# Substitutions in a minibinder against an ArsR family regulator

A histidine, the first of an adjacent pair in a proline-containing loop, is the landmark of the site examined here on a bacterial ArsR family transcriptional regulator. The site also takes in the acidic end of a nearby helix.

Target sequence: MTTPAPWTFLTNHTHVLLCLQRHPGDTLREVATRVGITERAVQRIVRDLEDAGVLTRERQGRRNTYRLQPSTPLRHPLEAHHTVGELLDLLR

Starting binder, a helical miniprotein of 87 residues: MSPRIRQVLSWQRKARRNYRAGSAALRRLIRETIRKIREKRRSGEGSPEDDIDSLARRRANAREMDANHREFMRFFRARLRELRAAS

Modelled complex:
């Protein structure tokens, strides 16, 4: 586990989205390791993203997979003309 | 038409398109959540409590998306007025 920077420009919500985009087969435990937070924190972030319509959970057997909804507008008035998809494209 | 006005109109069209798509997806999610609550109550299988909490958050997110869109449209209208007055 690497030591994170004192601060970053983006929240862990963005980091979780990047992980799910880049590694769609990862479990939330694996996402937690990549982001450097607890699995419980990742589960809370995923719930936030689902409730905002950014992620759709799909069940495949005992596993969940996640589909991104890239058309969702960003959440601050200063950013509202951009979408989640545009943000992730910038960081790809 | 001035290049600056054309650019602002392009941003306005893009914002409206994105809002329509995002709002539609979130409203669909809300309807699905309501459906889950009704099915659990009808069948007696499973607890709807977590779905009720999720519904409240999803409705709040939809209201926030609408409010942000309205505020952003106000910015576009104000900017267009300024640019047209300067031309």
């Amino acid at each position: 586990m690497t030591t994170p920077a004192p601060w970053t420009f983006l929240t862990n919500h963005t980091h979780v989205l990047l992980c799910l985009q880049r590694h769609p087969g990862d479990t939330l435990r694996e996402v937690a390791t990549r982001v450097g937070i607890t699995e419980r924190a990742v589960q809370r972030i995923v719930r936030d993203l689902e409730d905002a319509g950014v992620l759709t959970r799909e069940r495949q057997g005992r596993r969940n997979t996640y589909r991104l909804q890239p058309s969702t507008p960003l959440r601050h008035p200063l950013e509202a003309h951009h979408t989640v998809g545009e943000l992730l494209d910038l960081l790809r | 038409m001035s290049p600056r006005i054309r650019q602002v109109l392009s941003w306005q069209r893009k914002a409206r398109r994105n809002y329509r798509a995002g709002s539609a997806a979130l409203r669909r999610l809300i309807r699905e959540t309501i459906r889950k609550i009704r099915e659990k109550r009808r069948s007696g299988e499973g607890s709807p409590e977590d779905d009720i909490d999720s519904l409240a958050r999803r409705r709040a997110n939809a209201r926030e998306m609408d409010a942000n869109h309205r505020e952003f449209m106000r910015f576009f209208r104000a900017r267009l007025r300024e640019l047209r007055a300067a031309s």

All structures and outcomes reflect a prediction model's view of the interface, not laboratory measurements. Each round makes a substitution in the binder and compares the result with the parent, the best design up to that point.

## Round 1: R57D

R57 lies in binder helix 2 and has no assignable contacts, because the starting design cannot be placed reliably on the target. The modeled change is a charge reversal, and it appears to impair binding. The variant has no dependable placement either, so repulsion from the site's acidic residues is only a possible cause. R57 stays.

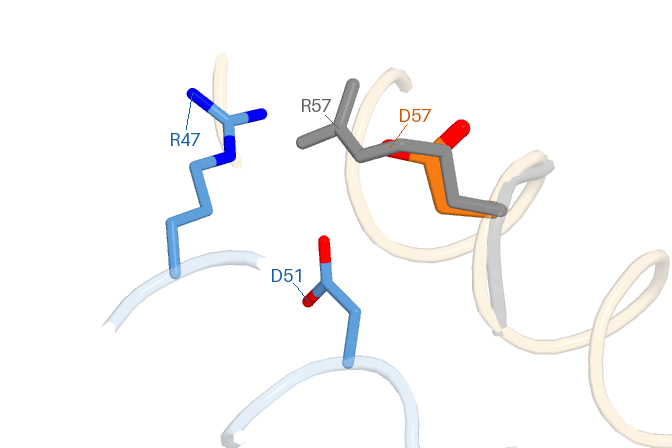
R57D near target R47 and D51, with the old side chain in gray, the new one in orange and target residues in blue. The close-ups each come from a single predicted structure, whose polar contacts are dashed; a bond that most other predictions lack is treated as absent in the text.

## Round 2: K14R

K14, in binder helix 1, likewise has no defined partners in this parent. The predicted consequence of K14R is essentially unchanged binding. Arginine keeps the positive charge, but the placement remains too uncertain for a structural explanation. The substitution is not carried forward.

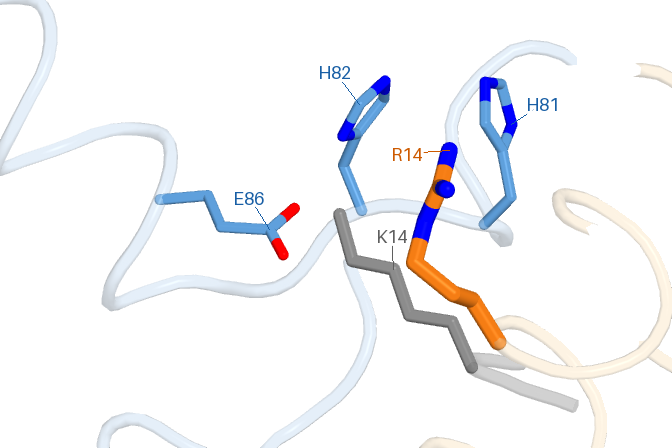
K14R with target H81, H82 and E86.

## Round 3: A25N

A25N puts an amide in place of a helix 1 methyl group whose contacts are also unresolved. In this round, the substitution makes the binder stickier toward the target in the prediction.

The binder now adopts a well-defined position, with N25 hydrogen bonding to the backbone of target G53. Glycine leaves its backbone accessible, and a directional bond there plausibly helps fix the register of the helix. The A25N variant becomes the parent.

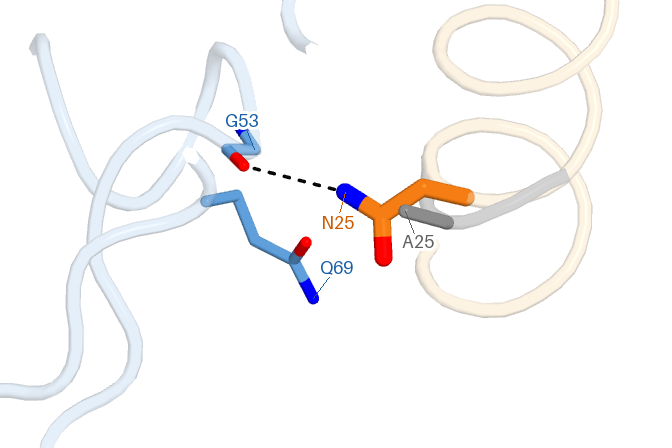
A25N with target G53 and Q69.

## Round 4: K14R

In the new parent, binder K14 forms a salt bridge with target E86. Arginine is modeled here again, and it appears to leave binding unaffected. R14 only grazes target H81 and E86, which suggests that the salt bridge contributes little on balance. The parent keeps K14.

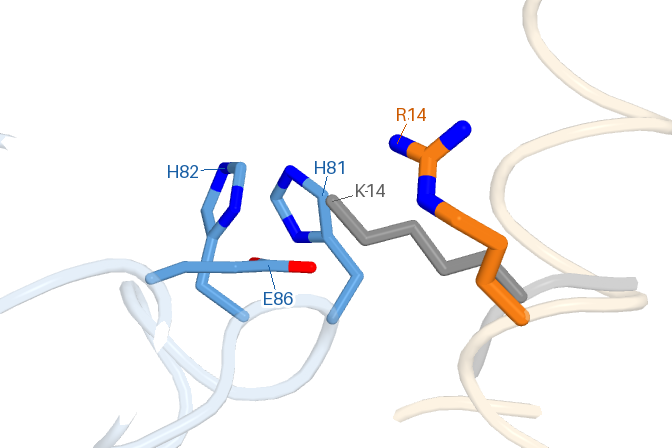
K14R beside target H81, H82 and E86.

## Round 5: N61H

N61 in binder helix 2 hydrogen bonds to target R75 and the backbone of target D51, and rests against target A52. The predicted consequence of N61H is weakened binding.

The complex loses its defined arrangement. A compact amide can donate and accept hydrogen bonds at once, and the larger imidazole ring probably cannot reproduce that geometry between the target's helix and loop. N61 is retained.

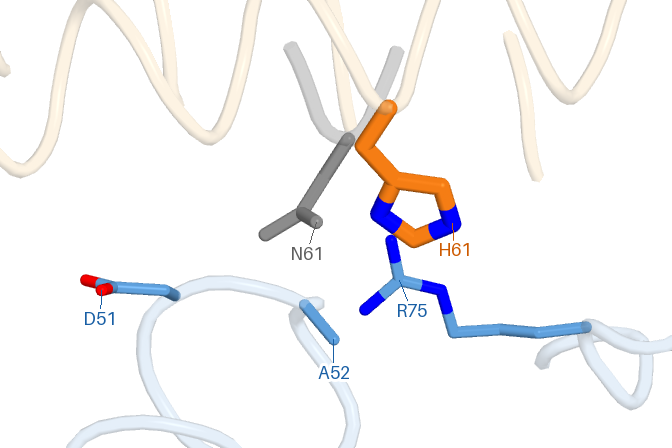
N61H with target D51, A52 and R75.

## Round 6: K14H

K14H replaces the helix 1 lysine that pairs with target E86 with a shorter, mostly neutral ring. The substitution renders the modeled binder less sticky toward the target.

H14 makes only slight contact with target H81. Loss of the salt bridge is an incomplete explanation, since arginine gives it up without penalty. The ring's limited reach and flexibility may also matter. K14 stays.

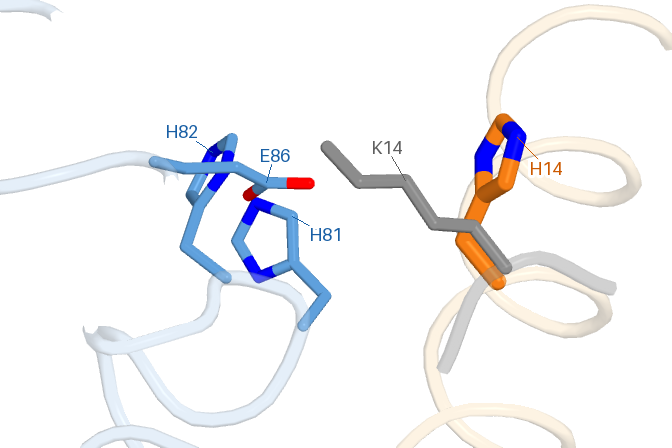
K14H with target H81, H82 and E86.

## Round 7: Y19H

Y19 in binder helix 1 just brushes target P73. Histidine is modeled in its place and appears to leave binding much as it is. H19 makes the same marginal contact, consistent with a peripheral position where neither ring contributes much. The parent is unchanged.

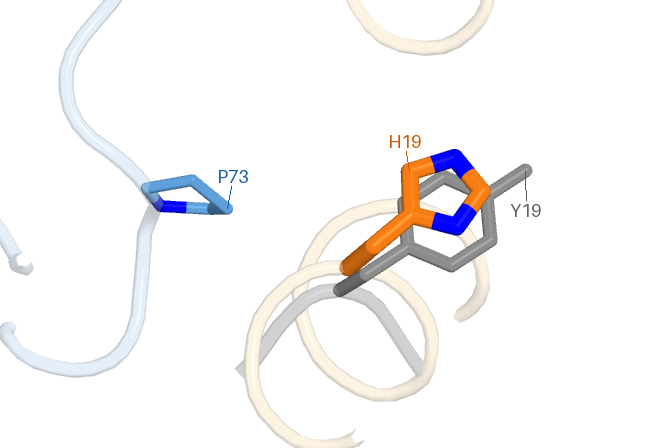
Y19H with target P73.

## Round 8: L29Q

L29 in binder helix 1 lies against target D51. The computed consequence of changing it to glutamine is weaker binding, and the variant no longer settles into a reliable position.

Although aspartate is charged, its backbone and methylene group offer a packing surface. Leucine may cover that surface, or support the binder's own helices, better than a polar amide does. L29 is kept.

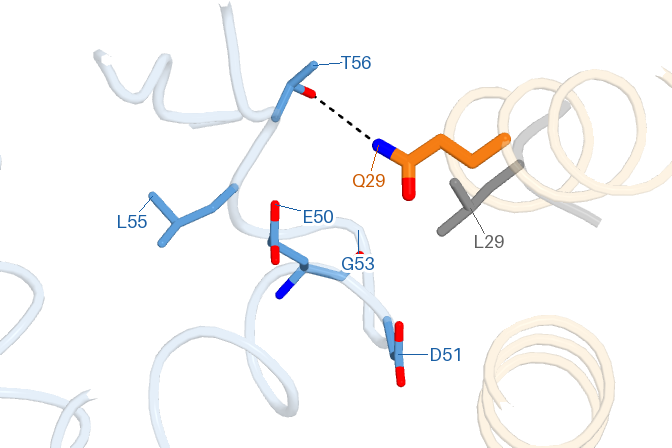
L29Q with target E50, D51, G53, L55 and T56.

## Round 9: R58L

R58 in binder helix 2 both packs against target D51 and forms a salt bridge with it. In the prediction, R58L makes the binder hold the target less well.

L58 preserves the packing but cannot pair with the carboxylate. Binder S54 gains hydrogen bonds to target R47 and D51, apparently without making up the difference. The charge of R58 therefore seems to matter, and arginine stays.

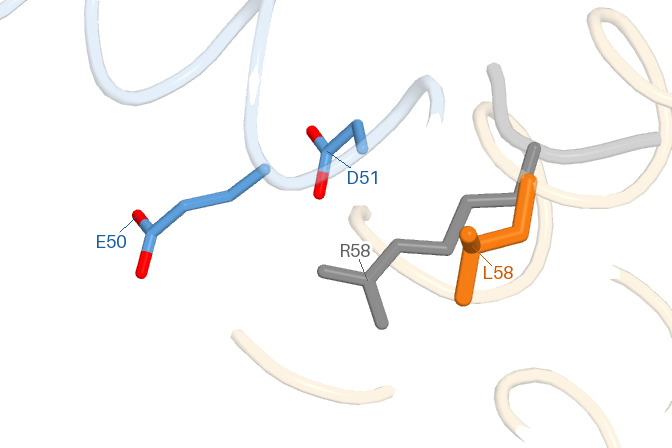
R58L with target E50 and D51.

## Round 10: M65I

M65 in binder helix 2 rests on the ring of target P73. The modeled replacement is isoleucine, and it appears to impair binding.

No trustworthy placement remains from which to read contacts. Both residues are hydrophobic, so shape is the likelier cause: flexible methionine can extend over the proline, whereas isoleucine is shorter and branches next to the backbone. M65 is retained.

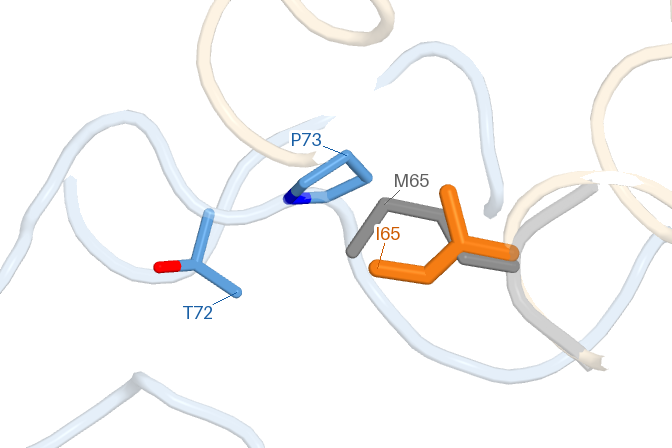
M65I with target T72 and P73.

## Round 11: F72A

F72 in binder helix 2 sets its aromatic ring against target A80 and H81. The predicted consequence of trimming it to alanine is greatly strengthened binding.

A72 now sits against target P77, and helix 1 gains packing: binder K14 meets target H81, binder A15 meets target A80, and binder N18 meets target P73. The phenyl ring probably acts as a spacer, touching the loop while holding the neighboring helix away from it. F72A joins A25N in the parent.

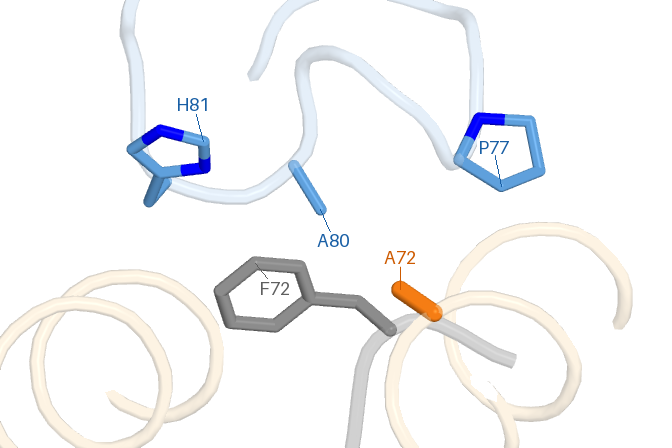
F72A with target P77, A80 and H81.

## Round 12: F75L

Binder F75, one turn farther along helix 2, has no persistent contact with the target. In this round, F75L gives the binder a firmer predicted grip.

L75 packs against target P77, alongside binder A72. The smaller aliphatic side chain seems to fit the proline surface in a way the flat aromatic ring does not. F75L is carried forward, making the parent A25N+F72A+F75L.

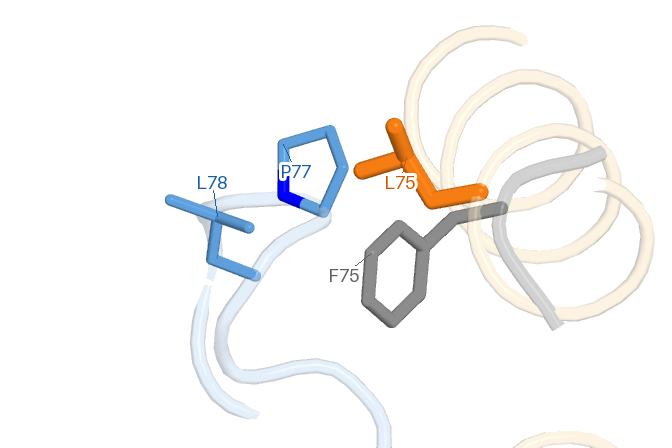
F75L with target P77 and L78.

## Round 13: L26K

L26 in binder helix 1 packs against target A52. Lysine is modeled at this position, and it appears to weaken binding.

K26 hydrogen bonds to the backbone of target A52, but the leucine packing is gone, and binder N61 loses both its packing with target A52 and its bond to target R75. The new polar contact probably cannot repay this disturbance and the cost of partly burying a charge. L26 stays.

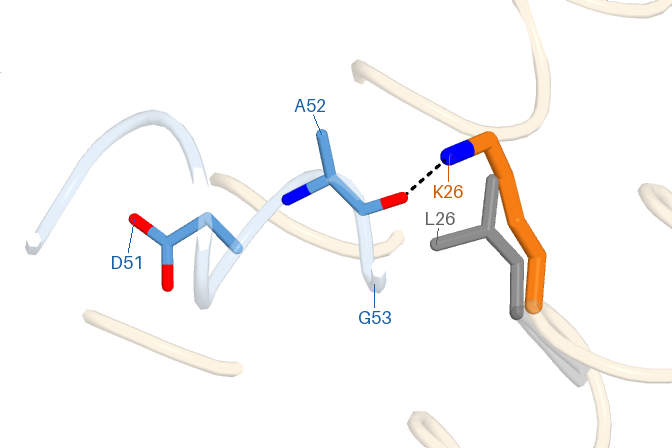
L26K with target D51, A52 and G53.

## Round 14: E64D

E64 in binder helix 2 forms a salt bridge with target R75. The expected consequence of shortening it to aspartate is preserved binding. D64 scarcely reaches the arginine, so this ion pair seems dispensable, perhaps because water competes for both charges. The parent keeps E64.

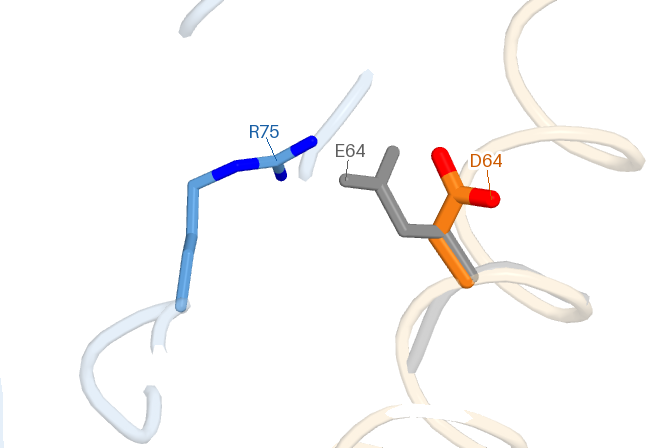
E64D with target R75.

## Round 15: F76E

F76 in binder helix 2 leans on target H81. Glutamate here leaves the modeled binder about as sticky as the parent.

E76 only skims target H81. Binder K14 also loses its bond to the backbone of that histidine and its salt bridge with target E86, while binder A15 no longer packs against the histidine. The contacts do not explain why these losses cost so little. F76E is not adopted.

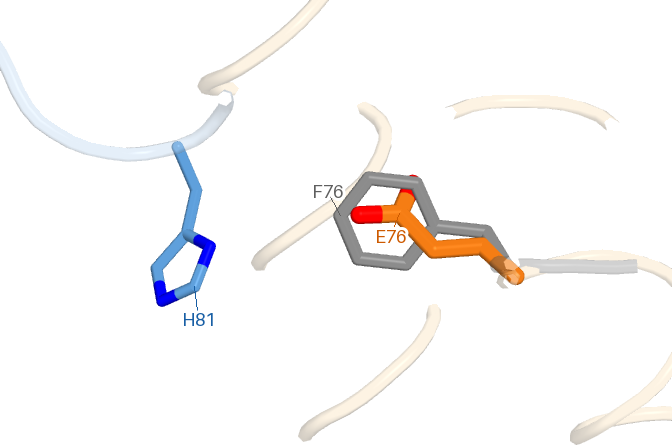
F76E with target H81.

## Round 16: G22W

G22 in binder helix 1 makes glancing contact with target P73. The modeled substitution exchanges the smallest residue for the largest, and it appears to impair binding.

W22 packs against target T72 and P73 and hydrogen bonds to the backbone of target A52. Binder S54, R58 and M65 gain contacts with target D51, E50 and R75, respectively. However, binder N18 and N25 lose their bonds to the target backbone at A80 and G53, and binder L26 leaves target A52. The indole likely wedges the binder into a less favorable position, so G22 stays.

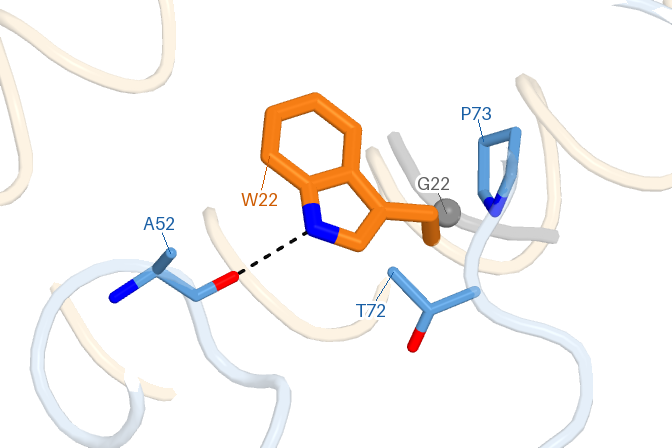
G22W with target A52, T72 and P73.

## Round 17: K14Q

In the current parent, K14 of helix 1 packs against target H81, bonds to its backbone and pairs with target E86. The predicted consequence of K14Q is roughly preserved binding.

Q14 keeps only the packing, and binder L29 loses its contact with target D51. Together with the arginine and histidine variants, this suggests that a long, flexible side chain matters more here than charge. The parent is unchanged.

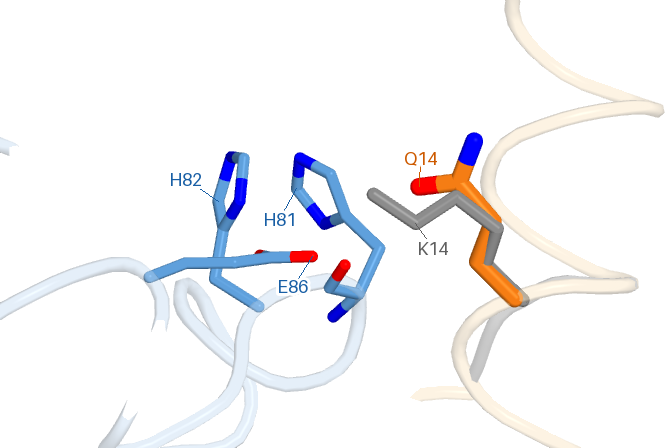
K14Q with target H81, H82 and E86.

## Round 18: A15L

A15 in binder helix 1 sits against target A80 and H81. In this round, leucine loosens the binder's predicted hold on the target.

L15 touches the same residues, but binder K14 stops packing against target H81, and binder N18 moves its hydrogen bond from the backbone of target A80 to that of H81. The added bulk probably shifts helix 1 relative to the loop. A15 is retained.

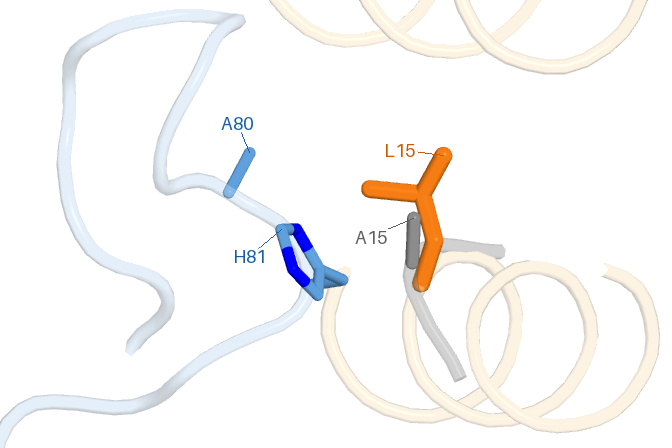
A15L with target A80 and H81.

## Round 19: A72M

A72 in binder helix 2 contacts target P77. Methionine is modeled in its place, and it appears to impair binding severely.

M72 reaches target P77, A80 and H81. Binder K14 loses its packing and backbone bond with target H81, and binder A15 loses target A80. New hydrogen bonds, from binder K14 to target H82 and from binder N18 to the backbone of target H81, do not seem to compensate. Like phenylalanine, methionine probably takes up room that helix 1 needs to seat against the loop. A72 stays.

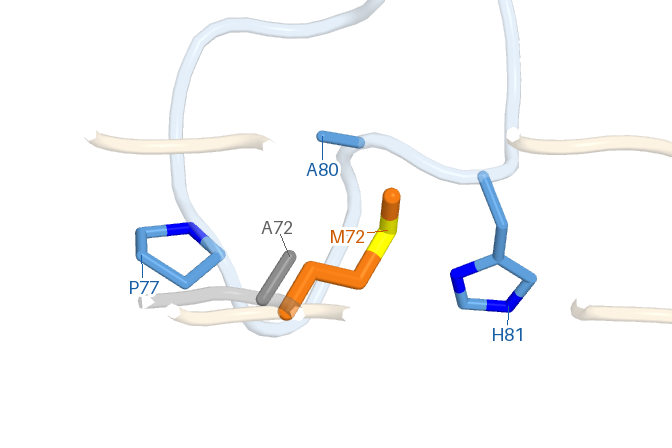
A72M with target P77, A80 and H81.

## The resulting design

The best design overall is A25N+F72A+F75L, which is predicted to bind far better than the start and has a confidently modeled interface.

Final sequence: MSPRIRQVLSWQRKARRNYRAGSANLRRLIRETIRKIREKRRSGEGSPEDDIDSLARRRANAREMDANHREAMRLFRARLRELRAAS

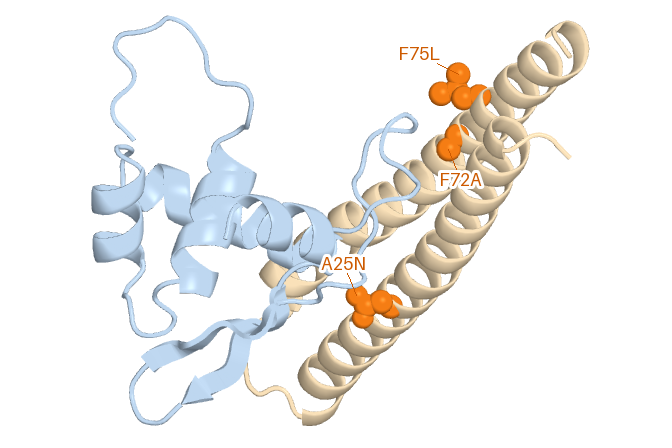
The whole final complex, with the target in pale blue, the binder in pale orange and side chains that differ from the start as orange spheres.

## What the target wants from a binder

Around target D51, A52 and G53, the predictions favor compact amides that bond to the backbone, at binder positions 25 and 61. They also favor leucines at binder positions 26 and 29, and arginines at 57 and 58, both of which pair with target D51 in the final model. A polar residue in place of either leucine, removal of either positive charge, and histidine at 61 all lower predicted binding.

Along the target loop, the predictions favor close nonpolar packing, with binder M65 on target P73 and binder A72 and L75 on target P77. Binder N18 and N68 add hydrogen bonds to the loop's backbone, although no substitution tests them. Binder positions 19, 64 and 76 tolerate the replacements tried, and position 14 accepts lysine, arginine or glutamine but fares worse with histidine.

Above all, the predictions favor small residues where the binder approaches the loop: alanine at 72 most strongly, along with alanine at 15 and glycine at 22. Bulky side chains at these positions are best avoided, since the contacts they make in the models come at the expense of their neighbors' contacts.